The target was bacterial dihydrofolate reductase.

Target sequence: MIGLVWAQASNGVIGRDGTLPWHLPEDLKHFRTLTAGTTVLMGRRTWESLPPRFRPLPGRRNLVLSRSQQEGVETFPDLRQALAVASGDVWVIGGAAVYQAALPFADRIVVTEIREAFEGDTRAPELRRPPDSVGDWQESSTGLHYRFLNWDGHSAEKAP

Starting minibinder sequence: MSALDAFLERIDREIDRSDGDDREDILEHLFEEFRREYPGDRFLINRAQQYIDMFRVFEREDE

All structures and binding effects described here were computed rather than measured, and the predictions may be mistaken.

## Trial 1

L8W/N46Y/Q49N left predicted affinity about the same. Trp8, in the binder's first helix, reached the target's Pro52 as well as Pro51. In the third helix, Tyr46 lay against target Pro21 and Trp22, where asparagine had only grazed His23, while Asn49 kept glutamine's contact with His23. The added contact brought no net gain, and the starting sequence remained the working design.

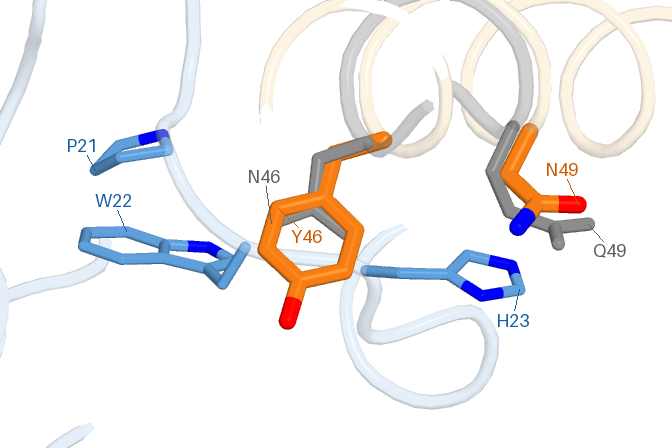
N46Y and Q49N near target Pro21, Trp22 and His23, with old side chains gray, new ones orange and target residues blue. In every panel, a dashed line is a polar contact in that particular model; the text counts only contacts that most of the models share.

## Trial 2

With Q50V/F58W/E61D, the modelled interaction got weaker. Binder Gln50 had hydrogen-bonded to target Thr19 and the backbone of Leu20 and Trp22, which valine's side chain cannot do. Trp58 kept phenylalanine's partners, and Asp61 gained a salt bridge to target Arg32. The lost hydrogen bonds or the bulkier ring may have been responsible, and the set was dropped.

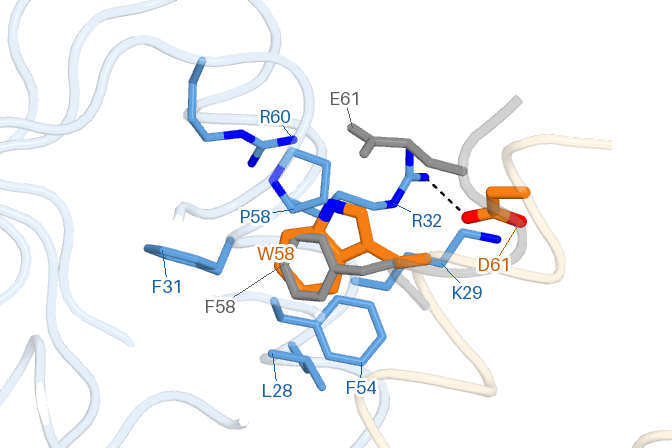
F58W and E61D beside target residues including Phe31, Arg32 and Phe54.

## Trial 3

F58M was predicted to be harmless, but no improvement. Phe58, in the binder's third helix, had nestled among target Leu28, Phe31, Arg32, Phe54, Leu57, Pro58 and Arg60, whereas methionine met only Arg32 and Phe54. The contacts did not explain why this cost so little. Phenylalanine stayed.

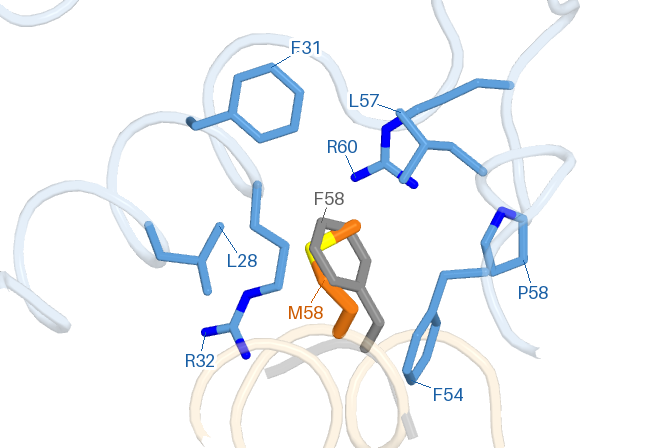
F58M with target Leu28, Phe31, Arg32, Phe54 and their neighbours.

## Trial 4

Predicted affinity rose with F43R. The binder's phenylalanine had rested against Asp17, an acidic residue in a target loop, and arginine formed a salt bridge with it. Binder Asn46 and Arg47 also gained hydrogen bonds to the backbone of target Leu20 and Asp17, respectively. A better polar match to this loop probably helped, and F43R entered the working design.

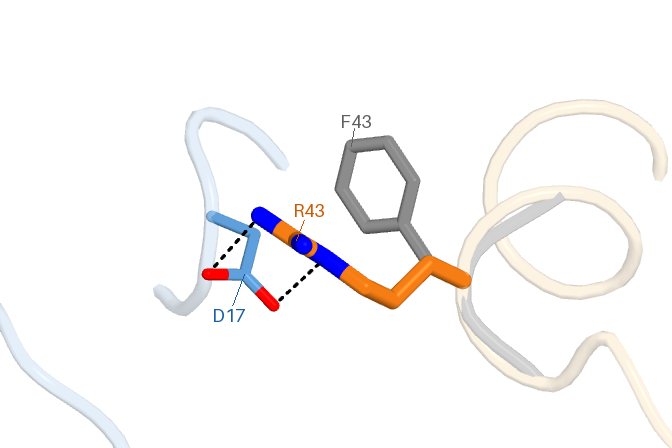
F43R and target Asp17, with the old binder laid onto the new pose.

## Trial 5

D12N/Q50Y/E63M made no appreciable difference to the modelled interaction and was not kept. Binder Asn12 held target Arg53 by a hydrogen bond in place of a salt bridge. Tyr50 gave up glutamine's bonds to the target backbone for glancing contacts, and Met63 lost a faint touch on target Arg32. Those backbone bonds thus seemed dispensable, at least in this combination.

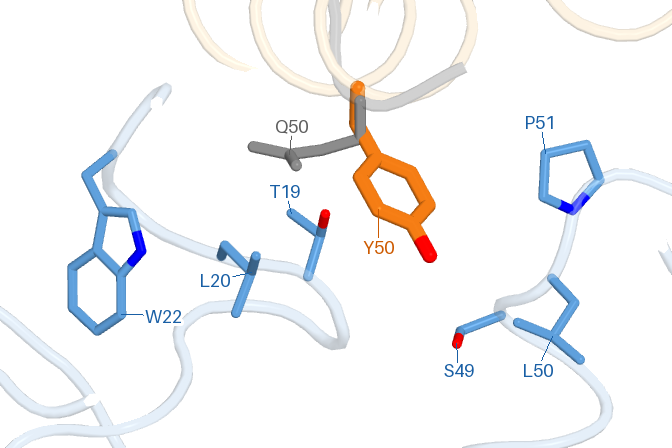
Q50Y among target residues including Thr19, Leu20, Trp22 and Pro51.

## Trial 6

The R47W/Y51G/M54L variant was predicted to bind worse and was discarded. Binder Trp47 traded a hydrogen bond to the backbone of target Asp17 for contact with Gly18 and Ser49. Leu54 stayed on target Pro51 and Phe54, but Gly51 lost tyrosine's contact with Pro51. Binder Asn46 and Gln50 also let go of the target's Leu20 backbone. Glycine may have destabilized the helix, though its effect was not isolated.

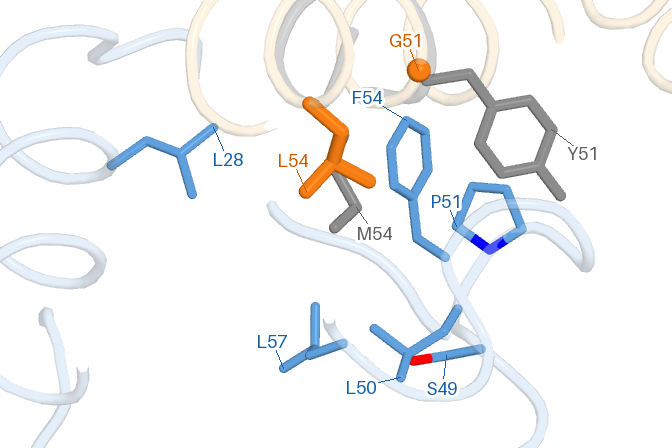
M54L and Y51G near target Leu28, Pro51 and Phe54.

## Trial 7

Predicted affinity barely moved with D53L. The binder's aspartate had hydrogen-bonded to target His23, while leucine leaned on Pro25 and Leu28 in a target helix. Binder Gln49 picked up a bond to His23, perhaps compensating. The working design kept Asp53.

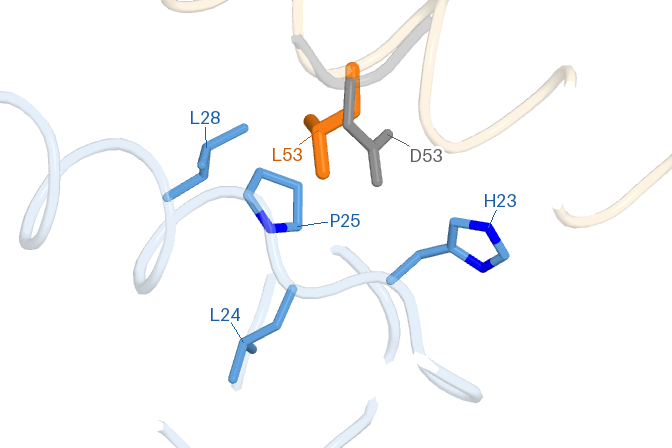
D53L beside target His23, Pro25 and Leu28.

## Trial 8

By the model, R43W/M54F/E61P was about as likely to bind as the working design, which was retained. Binder Trp43 exchanged the salt bridge for contact with target Arg16, Asp17 and Thr19. Phenylalanine at binder position 54 added target Leu28 to methionine's partners, and Pro61 lost touch with target Arg32. Broader nonpolar contact may have offset the missing charge pair.

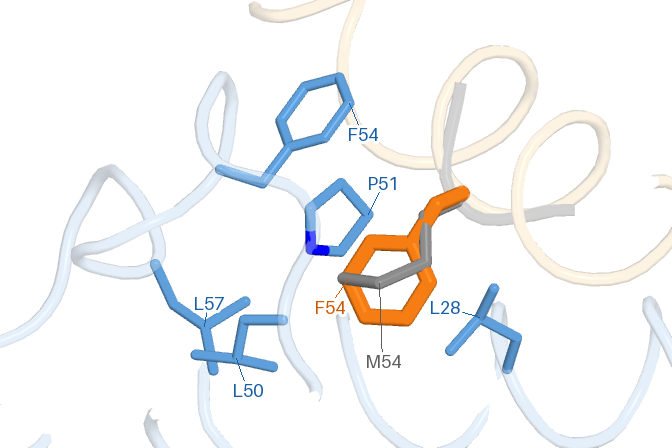
M54F with target Leu28, Leu50, Pro51, Phe54 and Leu57.

## Trial 9

N46L strengthened the modelled interaction and was carried forward. Asparagine at this third-helix position had hydrogen-bonded to the backbone of target Leu20, whereas leucine fitted against Pro21, Trp22 and His23. Binder Tyr51 and Glu59 also gained contact with target Phe54. Leucine probably suited those ring-shaped side chains and favored the helix. Tyrosine had reached part of this patch without a net gain, though alongside other replacements.

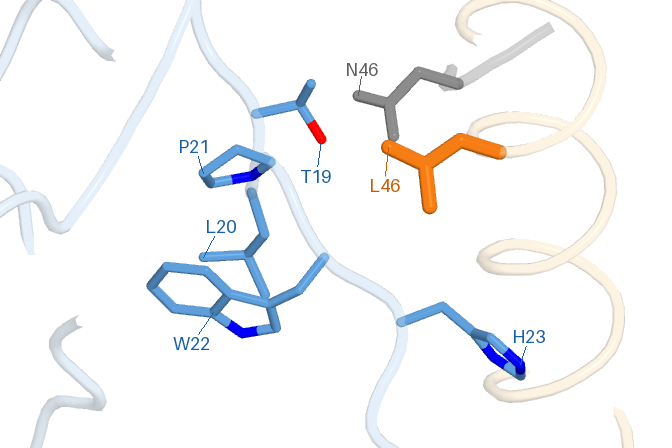
N46L against the target stretch from Thr19 to His23.

## Trial 10

E61R had little effect on predicted affinity and was not adopted. Glu61, in the binder's tail, had touched target Arg32 and formed a salt bridge with target Arg60, while arginine found no stable partner. That bridge apparently contributed little.

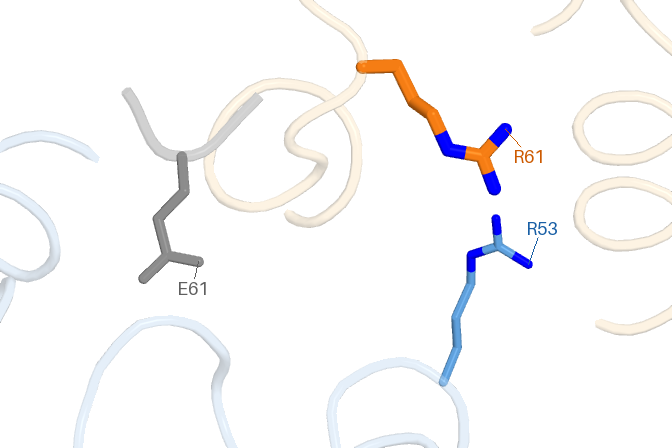
E61R and target Arg53, with the old binder laid onto the new pose.

## Trial 11

D12E was predicted to be neutral. The longer acid in the binder's first helix still lay against target Arg53 but no longer formed the salt bridge. Binder Asp16 and Glu59 also paired with that arginine, which may have made the loss tolerable. Asp12 stayed.

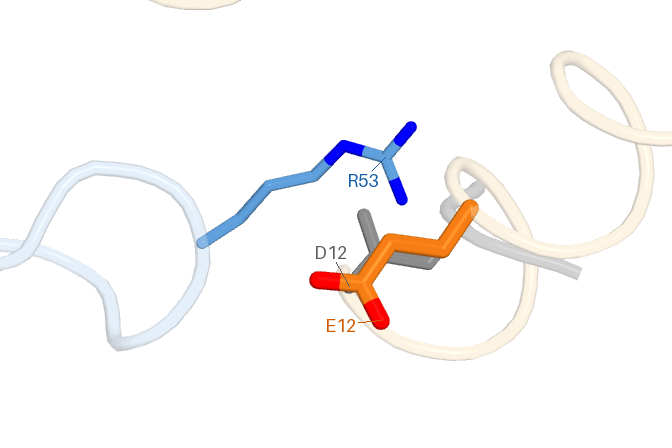
D12E next to target Arg53.

## Trial 12

The modelled interaction was essentially unchanged by F55W, so it was set aside. Tryptophan in the binder's third helix covered target Arg53 and Phe54 as phenylalanine had, and binder Asp12 lost its bridge to Arg53. The larger ring found no new partner.

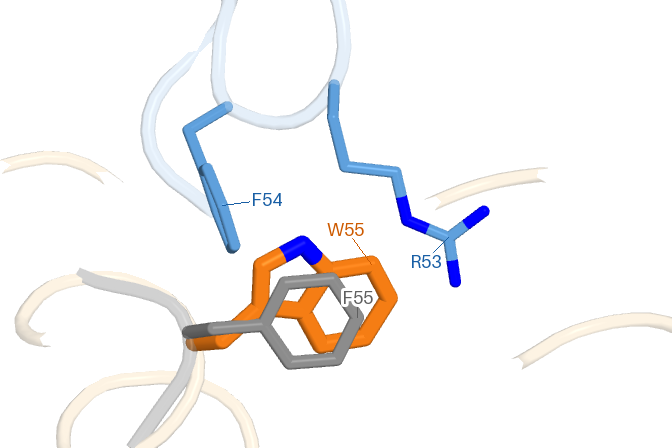
F55W beside target Arg53 and Phe54.

## Trial 13

With E59Y, predicted affinity held roughly level. The binder's glutamate had formed a salt bridge with target Arg53 and touched Phe54, whereas tyrosine simply lay against Arg53. This acid, too, looked individually expendable, though it stayed in the working design.

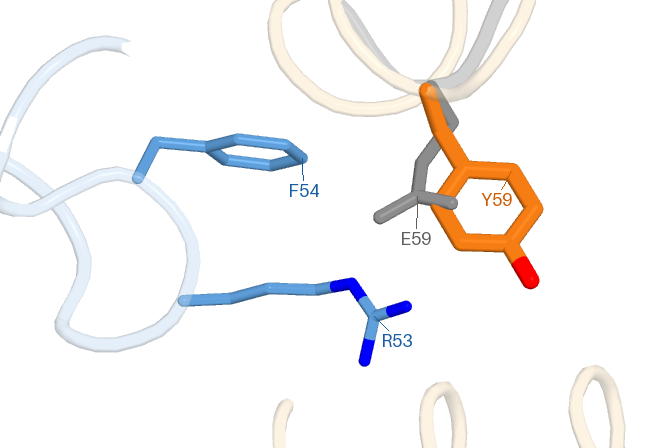
E59Y near target Arg53 and Phe54.

## Trial 14

Predicted affinity fell sharply with D12Y/R43A/F58V, which was rejected. Binder Tyr12 and Asp16 made no salt bridge to target Arg53, and Ala43 could not reach target Asp17. Val58 kept only target Phe54 and Pro58 from phenylalanine's broad patch. Similar losses had been tolerated separately, so weakening these regions together may have been too much. Valine also fits helices less well than methionine.

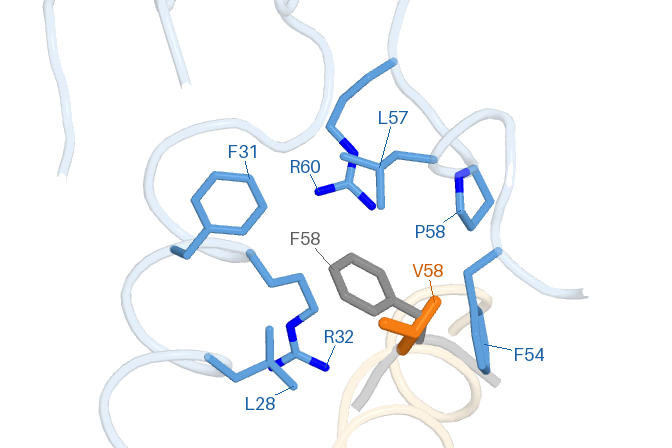
F58V among target residues including Leu28, Phe31, Phe54 and Pro58.

## Trial 15

R43K/Y51P/R60K made the design much less likely to bind, by the model, and was not kept. Binder Lys43 preserved the bridge to target Asp17, and Lys60 lost only a faint touch on target Arg32. Proline at binder position 51 still met target Pro51 but lost Phe54, and neighbouring Gln50 lost its bonds to the target backbone. Proline may have distorted the third helix, but it was not tested alone.

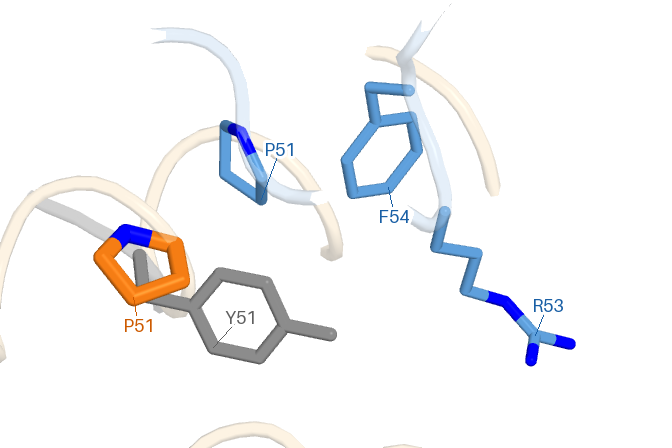
Y51P near target Pro51, Arg53 and Phe54.

## Trial 16

E61K left the modelled interaction much as it was. Like arginine before it, lysine in the binder's tail gave up glutamate's contacts with target Arg32 and Arg60 at no evident cost. Glu61 was retained.

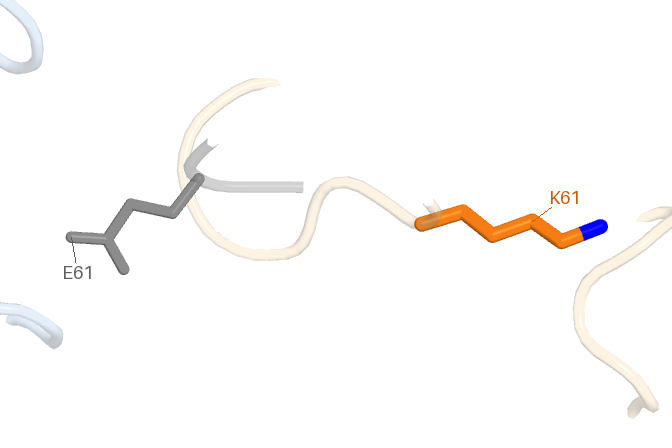
E61K, with the old binder laid onto the new pose and no target residue close enough to draw.

## Trial 17

I52V was predicted to be neither helpful nor harmful. Although this position lay in the binder's third helix, neither side chain made a lasting contact with the target. Isoleucine stayed.

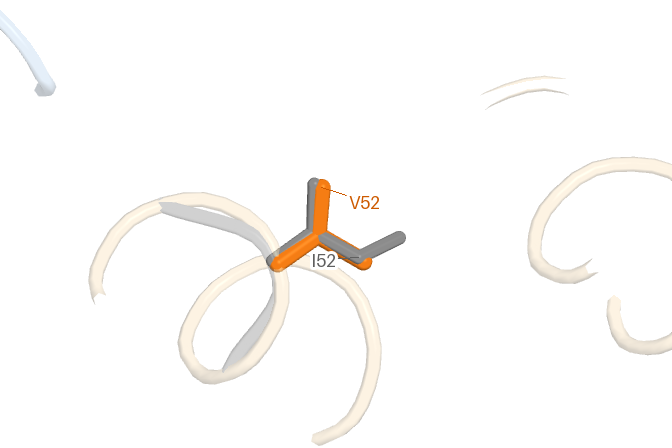
I52V, with no target residue close enough to draw.

## Trial 18

R23D/Q49A/F55H was predicted to bind better and became the working design. Position 23, in the binder's second helix, had no steady target contact before or after. Binder Ala49 still touched target His23, and His55 still lay against target Arg53 and Phe54. Elsewhere, binder Val57 lost a backbone hydrogen bond to target Arg32, and Glu59 lost contact with Phe54. The contacts did not account for the gain. Alanine's helix preference or a more negative charge might have contributed, but no replacement could be credited individually.

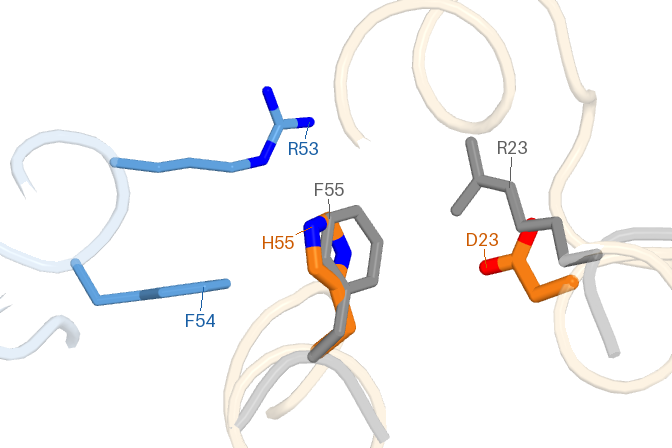
F55H and R23D, shown with target Arg53 and Phe54.

## Trial 19

Predicted affinity stayed about level with I45V. Neither isoleucine nor the smaller valine at this third-helix position of the binder engaged the target, and the replacement was not taken up.

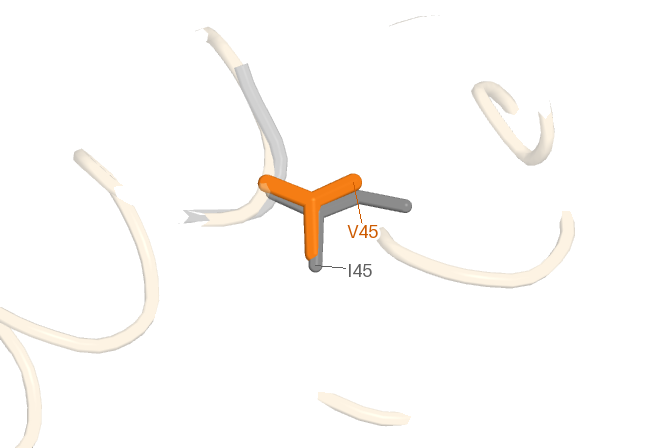
I45V, with no target residue near enough to be shown.

## What the predictions favor

The best design came from trial 18 and carried R23D/F43R/N46L/Q49A/F55H. It was predicted to bind far better than the start, with a confidently modelled interface.

Final sequence: MSALDAFLERIDREIDRSDGDDDEDILEHLFEEFRREYPGDRRLILRAAQYIDMHRVFEREDE

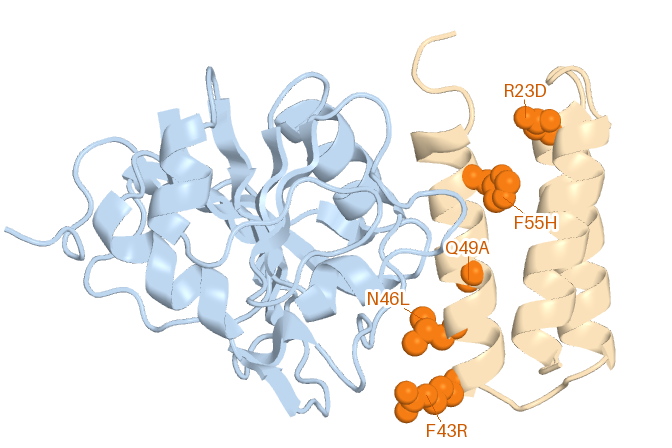
The final complex, with the target pale blue, the binder pale orange and side chains that differ from the start as orange spheres.

The binder's third helix carried most of the interface. The predictions favored arginine at position 43, facing target Asp17, and leucine at 46, against target Pro21, Trp22 and His23; each helped on its own. Binder Tyr51, Met54 and Phe58 covered the largely nonpolar surface around target Leu28, Phe31, Pro51 and Phe54, with methionine also tolerated at 58. Position 55 accepted rings of different sizes, and alanine sufficed at 49.

Binder Gln50 and Asp53 supplied hydrogen bonds, and the acids at 12, 16 and 59 surrounded target Arg53, though none of these was shown to be essential. The replacements tried alone at 45, 52 and 61 mattered little. The predictions argued against glycine or proline at 51, and against stripping side chains from 43 and 58 while removing the acid at 12, although these warnings all rested on combined replacements.